Researcher: One loop histidine of the target has several binder side chains gathered around it. The target is the TGS domain of GTP-binding protein 1 from Schizosaccharomyces pombe, and the binder is a nanobody, numbered sequentially rather than by an antibody scheme.

Target: NLYRIYTKRKGEMPDFSEALIVRKGSTIEQVCNRIHRTLAEQLKYALVWGTSAKHSPQVVGLNHRVEEGDVVTIVT

Starting binder: EVKLVESGGGLVQPGGSLRLSCAASGRLSGLYGMGWYRQTPGKQRDLVAGIFNNGDTFYGDSVKGRFTISRDNTKNTVYLQMNSLKPEDTAVYYCAALIYNEDINDVDTYWGQGTQVTVSS

The predicted pose of the binder on its target:
């Protein structure tokens, strides 16, 4: 019922040593809120690699739901 | 309805160059960016390059330094200059248009028909 989500900065390798733990069904908005309280308000888009992505990466907005093992880049 | 028309694919020798074009037309309200993905049989479509309305670009790791995306805003057209082509660049290349859908607070991706690029001696 919990997913491990990984982050990466644009142009860098993912940080697989530091997982963000979120509940099943979490959106990009909720992922942003776990990182910093104002990040979702500043979001331009997110990039997602992994199971939730239909193509690699998928450009997504706040309501996109993440899946176990996804790698996410937040762009403000 | 969004319509994307790709052109510029073909057969080229390793080390060669090609330039892809993609023109967008139709209902482009909310157009947020355009780009290129590529696909080989049995695999997911993978990002090659993208360019967003604010001018930000993004490249797949395997093409950085060899491919360049550019945009003509007056024509809603993006271009992909592909240099130093390798056999592993062989794929169907799809133009993508990213349209922000405020009703669902998410991005819709629209696709062209694809154009074949083959790099072979």
């Amino acid at each position: 019922n919990l997913y491990r989500i990984y982050t990466k900065r644009k142009g860098e390798m993912p940080d697989f040593s530091e997982a963000l733990i979120v509940r099943k069904g979490s959106t990009i908005e909720q992922v942003c809120n776990r990182i910093h309280r104002t990040l979702a308000e500043q979001l331009k888009y997110a990039l997602v690699w992994g199971t939730s992505a239909k193509h690699s990466p998928q450009v997504v907005g706040l309501n996109h739901r993440v899946e176990e093992g996804d790698v996410v880049t937040i762009v403000t | 309805e969004v319509k994307l028309v790709e052109s510029g694919g073909g057969l080229v020798q390793p080390g060669g160059s090609l330039r892809l074009s993609c023109a967008a037309s139709g209902r482009l309200s909310g157009l947020y960016g355009m780009g290129w993905y590529r696909q080989t049989p049995g695999k997911q479509r993978d990002l090659v390059a993208g360019i967003f309305n604010n001018g930000d670009t993004f490249y797949g790791d395997s093409v950085k330094g060899r491919f360049t995306i550019s945009r003509d805003n007056t024509k809603n057209t993006v271009y992909l200059q592909m240099n130093s082509l390798k056999p592993e660049d062989t794929a169907v290349y799809y133009c993508a248009a990213l349209i922000y859908n405020e009703d669902i607070n998410d991005v819709d991706t629209y696709w062209g028909q694809g154009t074949q690029v083959t790099v072979s001696s």

Modeller: That is His55. Nothing here comes from an assay; every structure and effect on binding is a model's prediction.

Researcher: The binder's Phe52, in CDR2, rests against target Tyr45 and Val59. Could F52L boost binding?

Modeller: No, predicted binding stays about level, so the start remains the working design. Leucine keeps Tyr45 but loses Val59, and binder Thr57 loses its backbone hydrogen bond to target Lys10. The ring seems dispensable here.

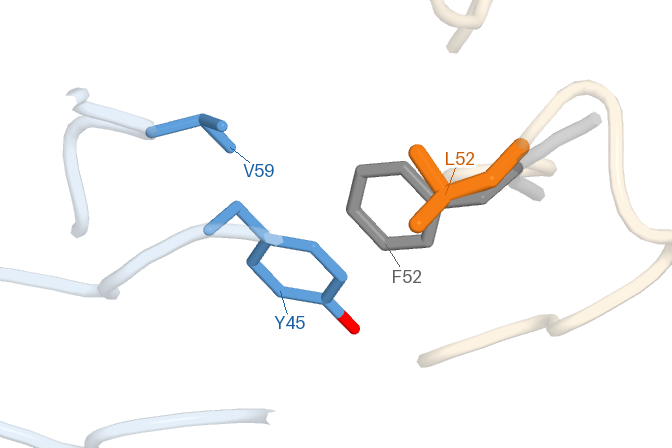
F52L beside target Tyr45 and Val59, with the old side chain gray, the new one orange and target residues blue. Dashes in these pictures mark polar contacts in a single prediction; only those that persist from model to model count as bonds in the text.

Researcher: In CDR2, Asn54 grazes target Lys44, and Asp56 grazes Lys10 and Tyr45. CDR3's Asn105 lies against target Leu62 and Asn63, bonding backbone to backbone. Before I order N54E, D56M and N105T together, do they hurt binding?

Modeller: Yes, predicted binding suffers badly. No reliable complex emerges, so contacts cannot show which change is responsible.

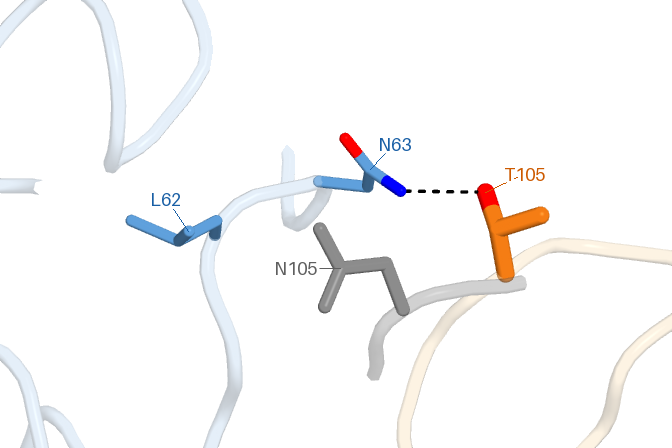
N105T beside target Leu62 and Asn63.

Researcher: Back at Phe52, against target Tyr45 and Val59, would F52M be worth keeping?

Modeller: Yes, modelled binding improves, and this becomes the working design. Methionine touches only Tyr45. Binder Asp56 gains a hydrogen bond to Tyr45, Asn105 gains one to target Asn63, and Asp106 settles against target Gly61, while binder Tyr32 and Ile104 lose contacts. A flexible chain may let its neighbors adjust.

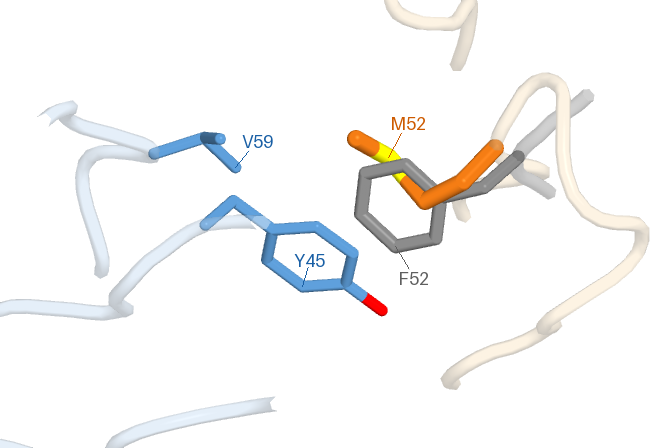
F52M beside target Tyr45 and Val59.

Researcher: Binder Met52 touches target Tyr45, CDR2's Phe58 touches target Lys10 and Leu47, and CDR3's Leu98 touches target Val59. What happens to affinity with M52F, F58L and L98W?

Modeller: Predicted affinity rises, and all three enter the working design. Phe52 regains Val59, while Leu58 and Trp98 keep their predecessors' partners. Tryptophan may cover Val59 more fully, but this step isolates no single change.

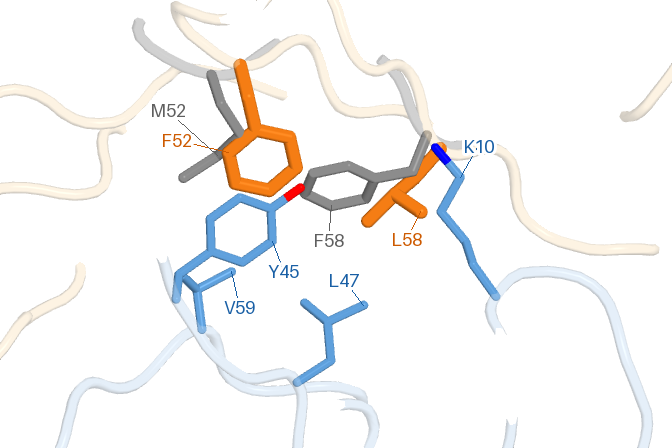
F58L and M52F beside target Lys10, Tyr45, Leu47 and Val59.

Researcher: With Phe52 again spanning target Tyr45 and Val59, should I expect F52V to boost binding?

Modeller: No, expect a decline. Valine keeps only Tyr45, and binder Thr57 and Leu58 lose target Lys10, which forms a salt bridge with binder Asp56. Leucine and methionine lose Val59 without penalty in the starting background, so valine's short, branched shape may be the trouble.

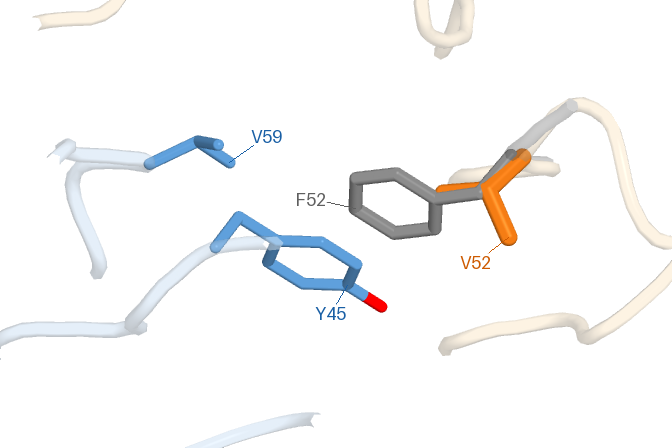
F52V beside target Tyr45 and Val59.

Researcher: Binder Leu58 sits against target Lys10 and Leu47. Does L58M leave affinity intact?

Modeller: Yes, computed affinity is about the same, and Leu58 stays. Methionine keeps Leu47 and lets go of Lys10, suggesting that this contact with the lysine matters little.

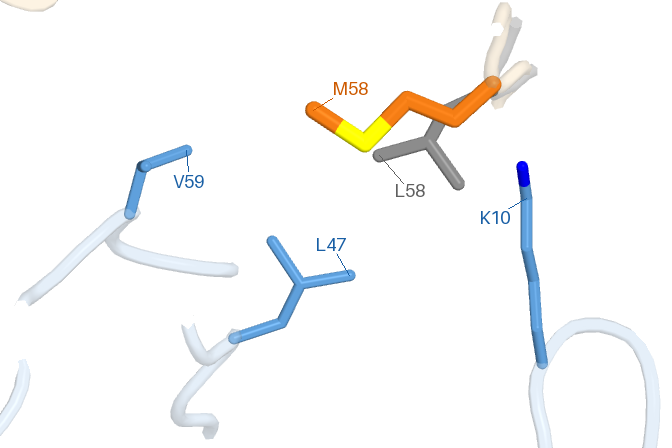
L58M beside target Lys10, Leu47 and Val59.

Researcher: Could F52R, replacing the ring on target Tyr45 and Val59, strengthen binding?

Modeller: No, it is predicted to weaken binding sharply, and the binder cannot be placed with confidence. A positive charge probably suits this largely nonpolar patch poorly.

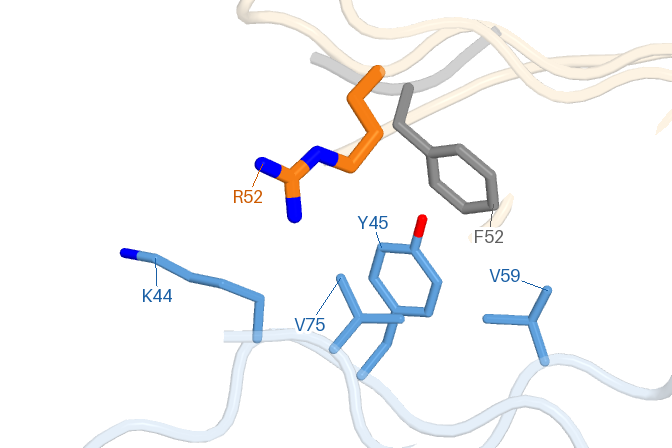
F52R beside target Lys44, Tyr45, Val59 and Val75.

Researcher: CDR3's Thr109 touches target His55 and hydrogen-bonds to it. Before I order T109L, does it hurt?

Modeller: Yes, predicted binding suffers greatly. Leucine still touches His55 but cannot make that bond, and binder Val107 loses target Val59. The position seems to need a compact side chain, probably helped by a hydroxyl.

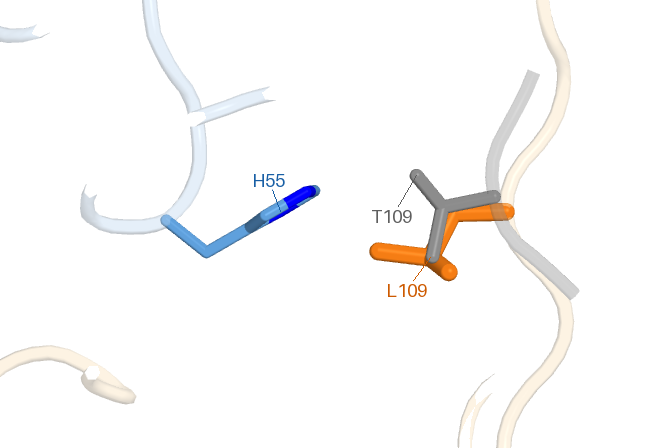
T109L beside target His55.

Researcher: Binder Asp56 hydrogen-bonds to target Tyr45, Trp98 covers target Val59, and Asn105's backbone bonds to target Asn63. Would D56L, W98L and N105E be worth adopting?

Modeller: No, modelled binding declines steeply, with no dependable structure to explain why. Both steps that replace Asp56 and Asn105 together fare badly, but neither separates their effects.

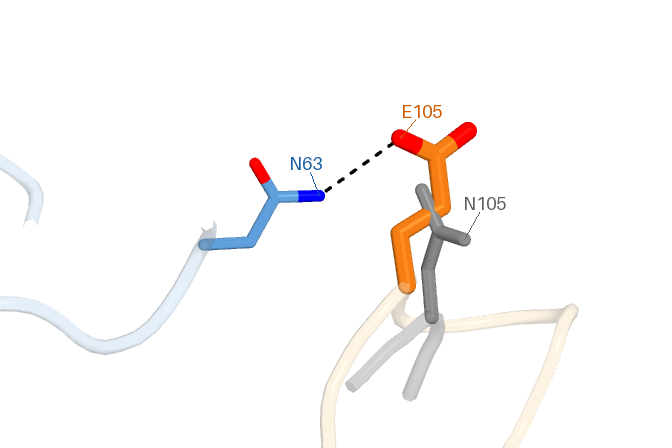
N105E beside target Asn63.

Researcher: What happens to affinity with D56E alone, which lengthens the side chain bonded to target Tyr45?

Modeller: Predicted affinity holds steady, so Asp56 stays. Glutamate swaps that hydrogen bond for a salt bridge with target Lys10, apparently an even trade.

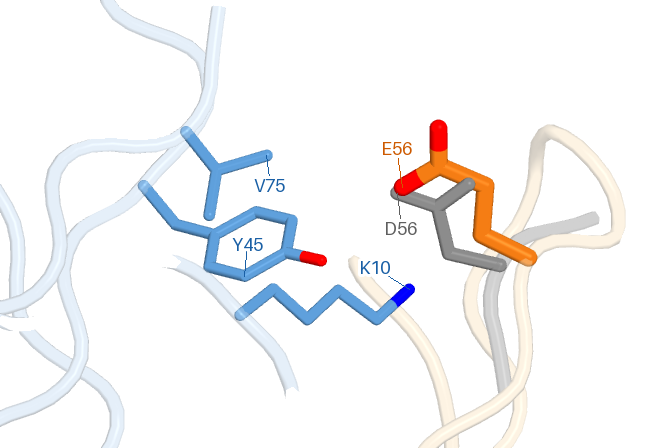
D56E beside target Lys10, Tyr45 and Val75.

Researcher: CDR1's Tyr32 leans on target Tyr45. Should I expect a boost from Y32L?

Modeller: Yes, a boost is predicted, and Leu32 joins the working design. It still touches Tyr45. In CDR3, Tyr100 now meets target Gly61 and bonds to the backbone of target Leu62, which Asn105 also rests against. The smaller residue may give CDR3 room to settle.

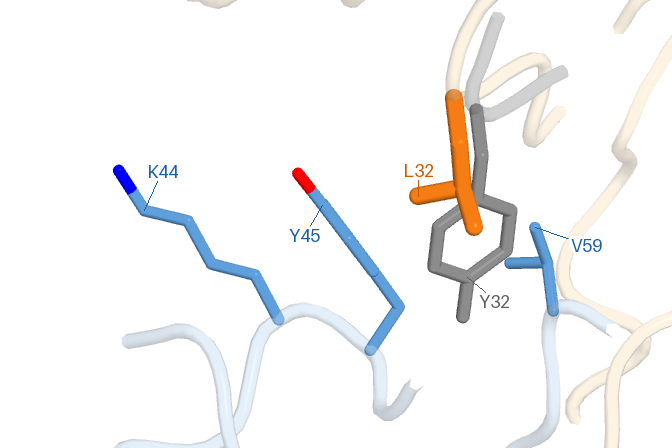
Y32L beside target Lys44, Tyr45 and Val59.

Researcher: Binder Phe52 spans target Tyr45 and Val59, and Thr109 touches target His55. CDR3's Asp106 bonds to target Gly61's backbone and touches His64. Do F52I, D106S and T109S leave affinity intact?

Modeller: No, computed affinity drops. Ile52 keeps only Tyr45, Ser106 and Ser109 merely brush Gly61 and His55 respectively, and binder Tyr100 loses its hydrogen bond. The smaller side chains may lack reach, though their effects cannot be separated.

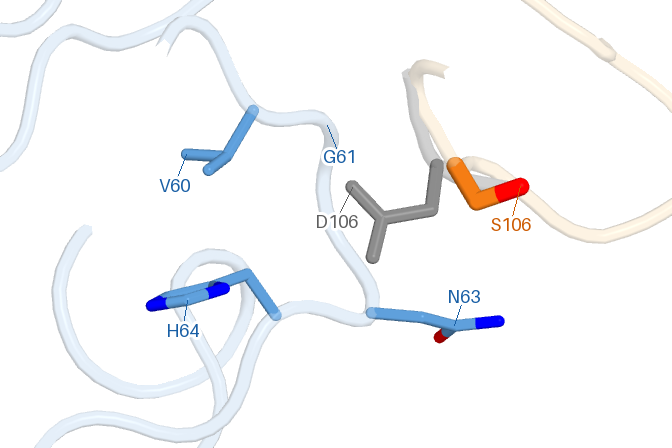
D106S beside target Val60, Gly61, Asn63 and His64.

Researcher: The backbones of CDR2's Thr57 and CDR3's Ile104 bond to target Lys10 and Asn63 respectively, and CDR3's Val107 lies on target Val59 and Val60. Could T57E, I104W and V107R boost binding?

Modeller: No, they are predicted to reduce it greatly. Glu57 keeps its bond, Trp104 meets target Lys44 instead of Asn63, and Arg107 keeps both valines and bonds to Val60's backbone. Despite other new bonds, binder Tyr100 loses Gly61 and Leu62 on the target, and Asn105 loses its backbone pairing with Leu62. The added bulk may displace CDR3.

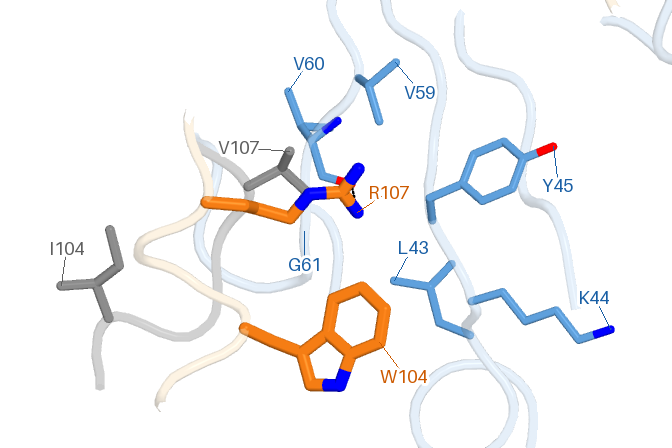
V107R and I104W beside target Lys44, Tyr45, Val59, Val60 and Gly61.

Researcher: Binder Leu32 touches target Tyr45, Phe52 touches Tyr45 and Val59, and Leu58 touches target Lys10 and Leu47. Before I order L32Y, F52W and L58D, do they hurt?

Modeller: Yes, predicted binding suffers. Trp52 adds a hydrogen bond to Tyr45, and Asp58 forms a salt bridge with Lys10 but leaves Leu47. Tyr32 only skims target Lys44, and binder Thr57 and Tyr100 lose their contacts. The new polar bonds may not repay those losses.

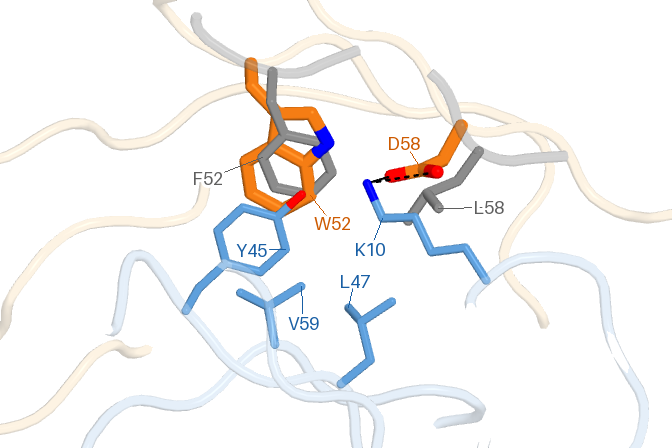
F52W and L58D beside target Lys10, Tyr45, Leu47 and Val59.

Researcher: Binder Val107 lies on target Val59 and Val60. Would V107T be worth keeping?

Modeller: No, modelled binding declines slightly. Threonine touches both valines and binder Asp56 bonds to target Tyr45, but binder Tyr100 loses its contacts and Asn105 no longer rests on target Asn63. Threonine has valine's shape, so its hydroxyl may simply suit these nonpolar neighbors less well.

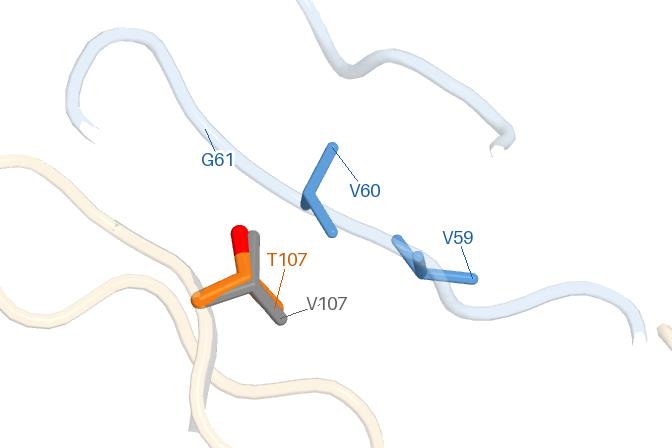
V107T beside target Val59, Val60 and Gly61.

Researcher: Which design ranks highest overall?

Modeller: The working design, which differs from the start by Y32L, F58L and L98W. It is predicted to bind far better than the start, with a confidently modelled interface.

Final binder: EVKLVESGGGLVQPGGSLRLSCAASGRLSGLLGMGWYRQTPGKQRDLVAGIFNNGDTLYGDSVKGRFTISRDNTKNTVYLQMNSLKPEDTAVYYCAAWIYNEDINDVDTYWGQGTQVTVSS

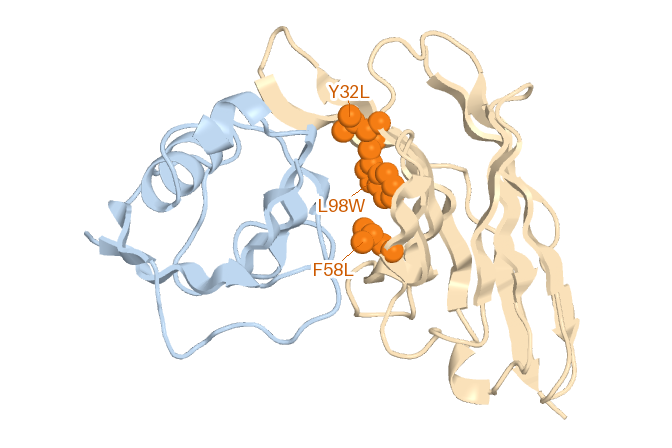
The final complex, with the target pale blue, the binder pale orange and side chains that differ from the start as orange spheres.

Researcher: What does this target want from a binder?

Modeller: The predictions favor surrounding target His55 with framework Tyr37, Gln44 and Trp111 and a compact threonine at 109, while binder Arg45 and Leu47 pair backbones with target Ser56. Of these, only position 109 is varied here.

Across the target strands bearing Tyr45, Leu47, Val59 and Val60, they favor nonpolar binder side chains: leucine at 32, phenylalanine or methionine at 52, leucine or methionine at 58, and valine at 107. Tryptophan at 98 is supported only as part of a combination. Position 56 accepts either acidic residue.

They also favor keeping binder Tyr100 and Ile104 through Asp106 hydrogen-bonded to the target loop from Gly61 to Asn63. They count against arginine or valine at 52, leucine at 109 and, less certainly, added bulk at 104 and 107 or shrinking 106 and 109 to serine.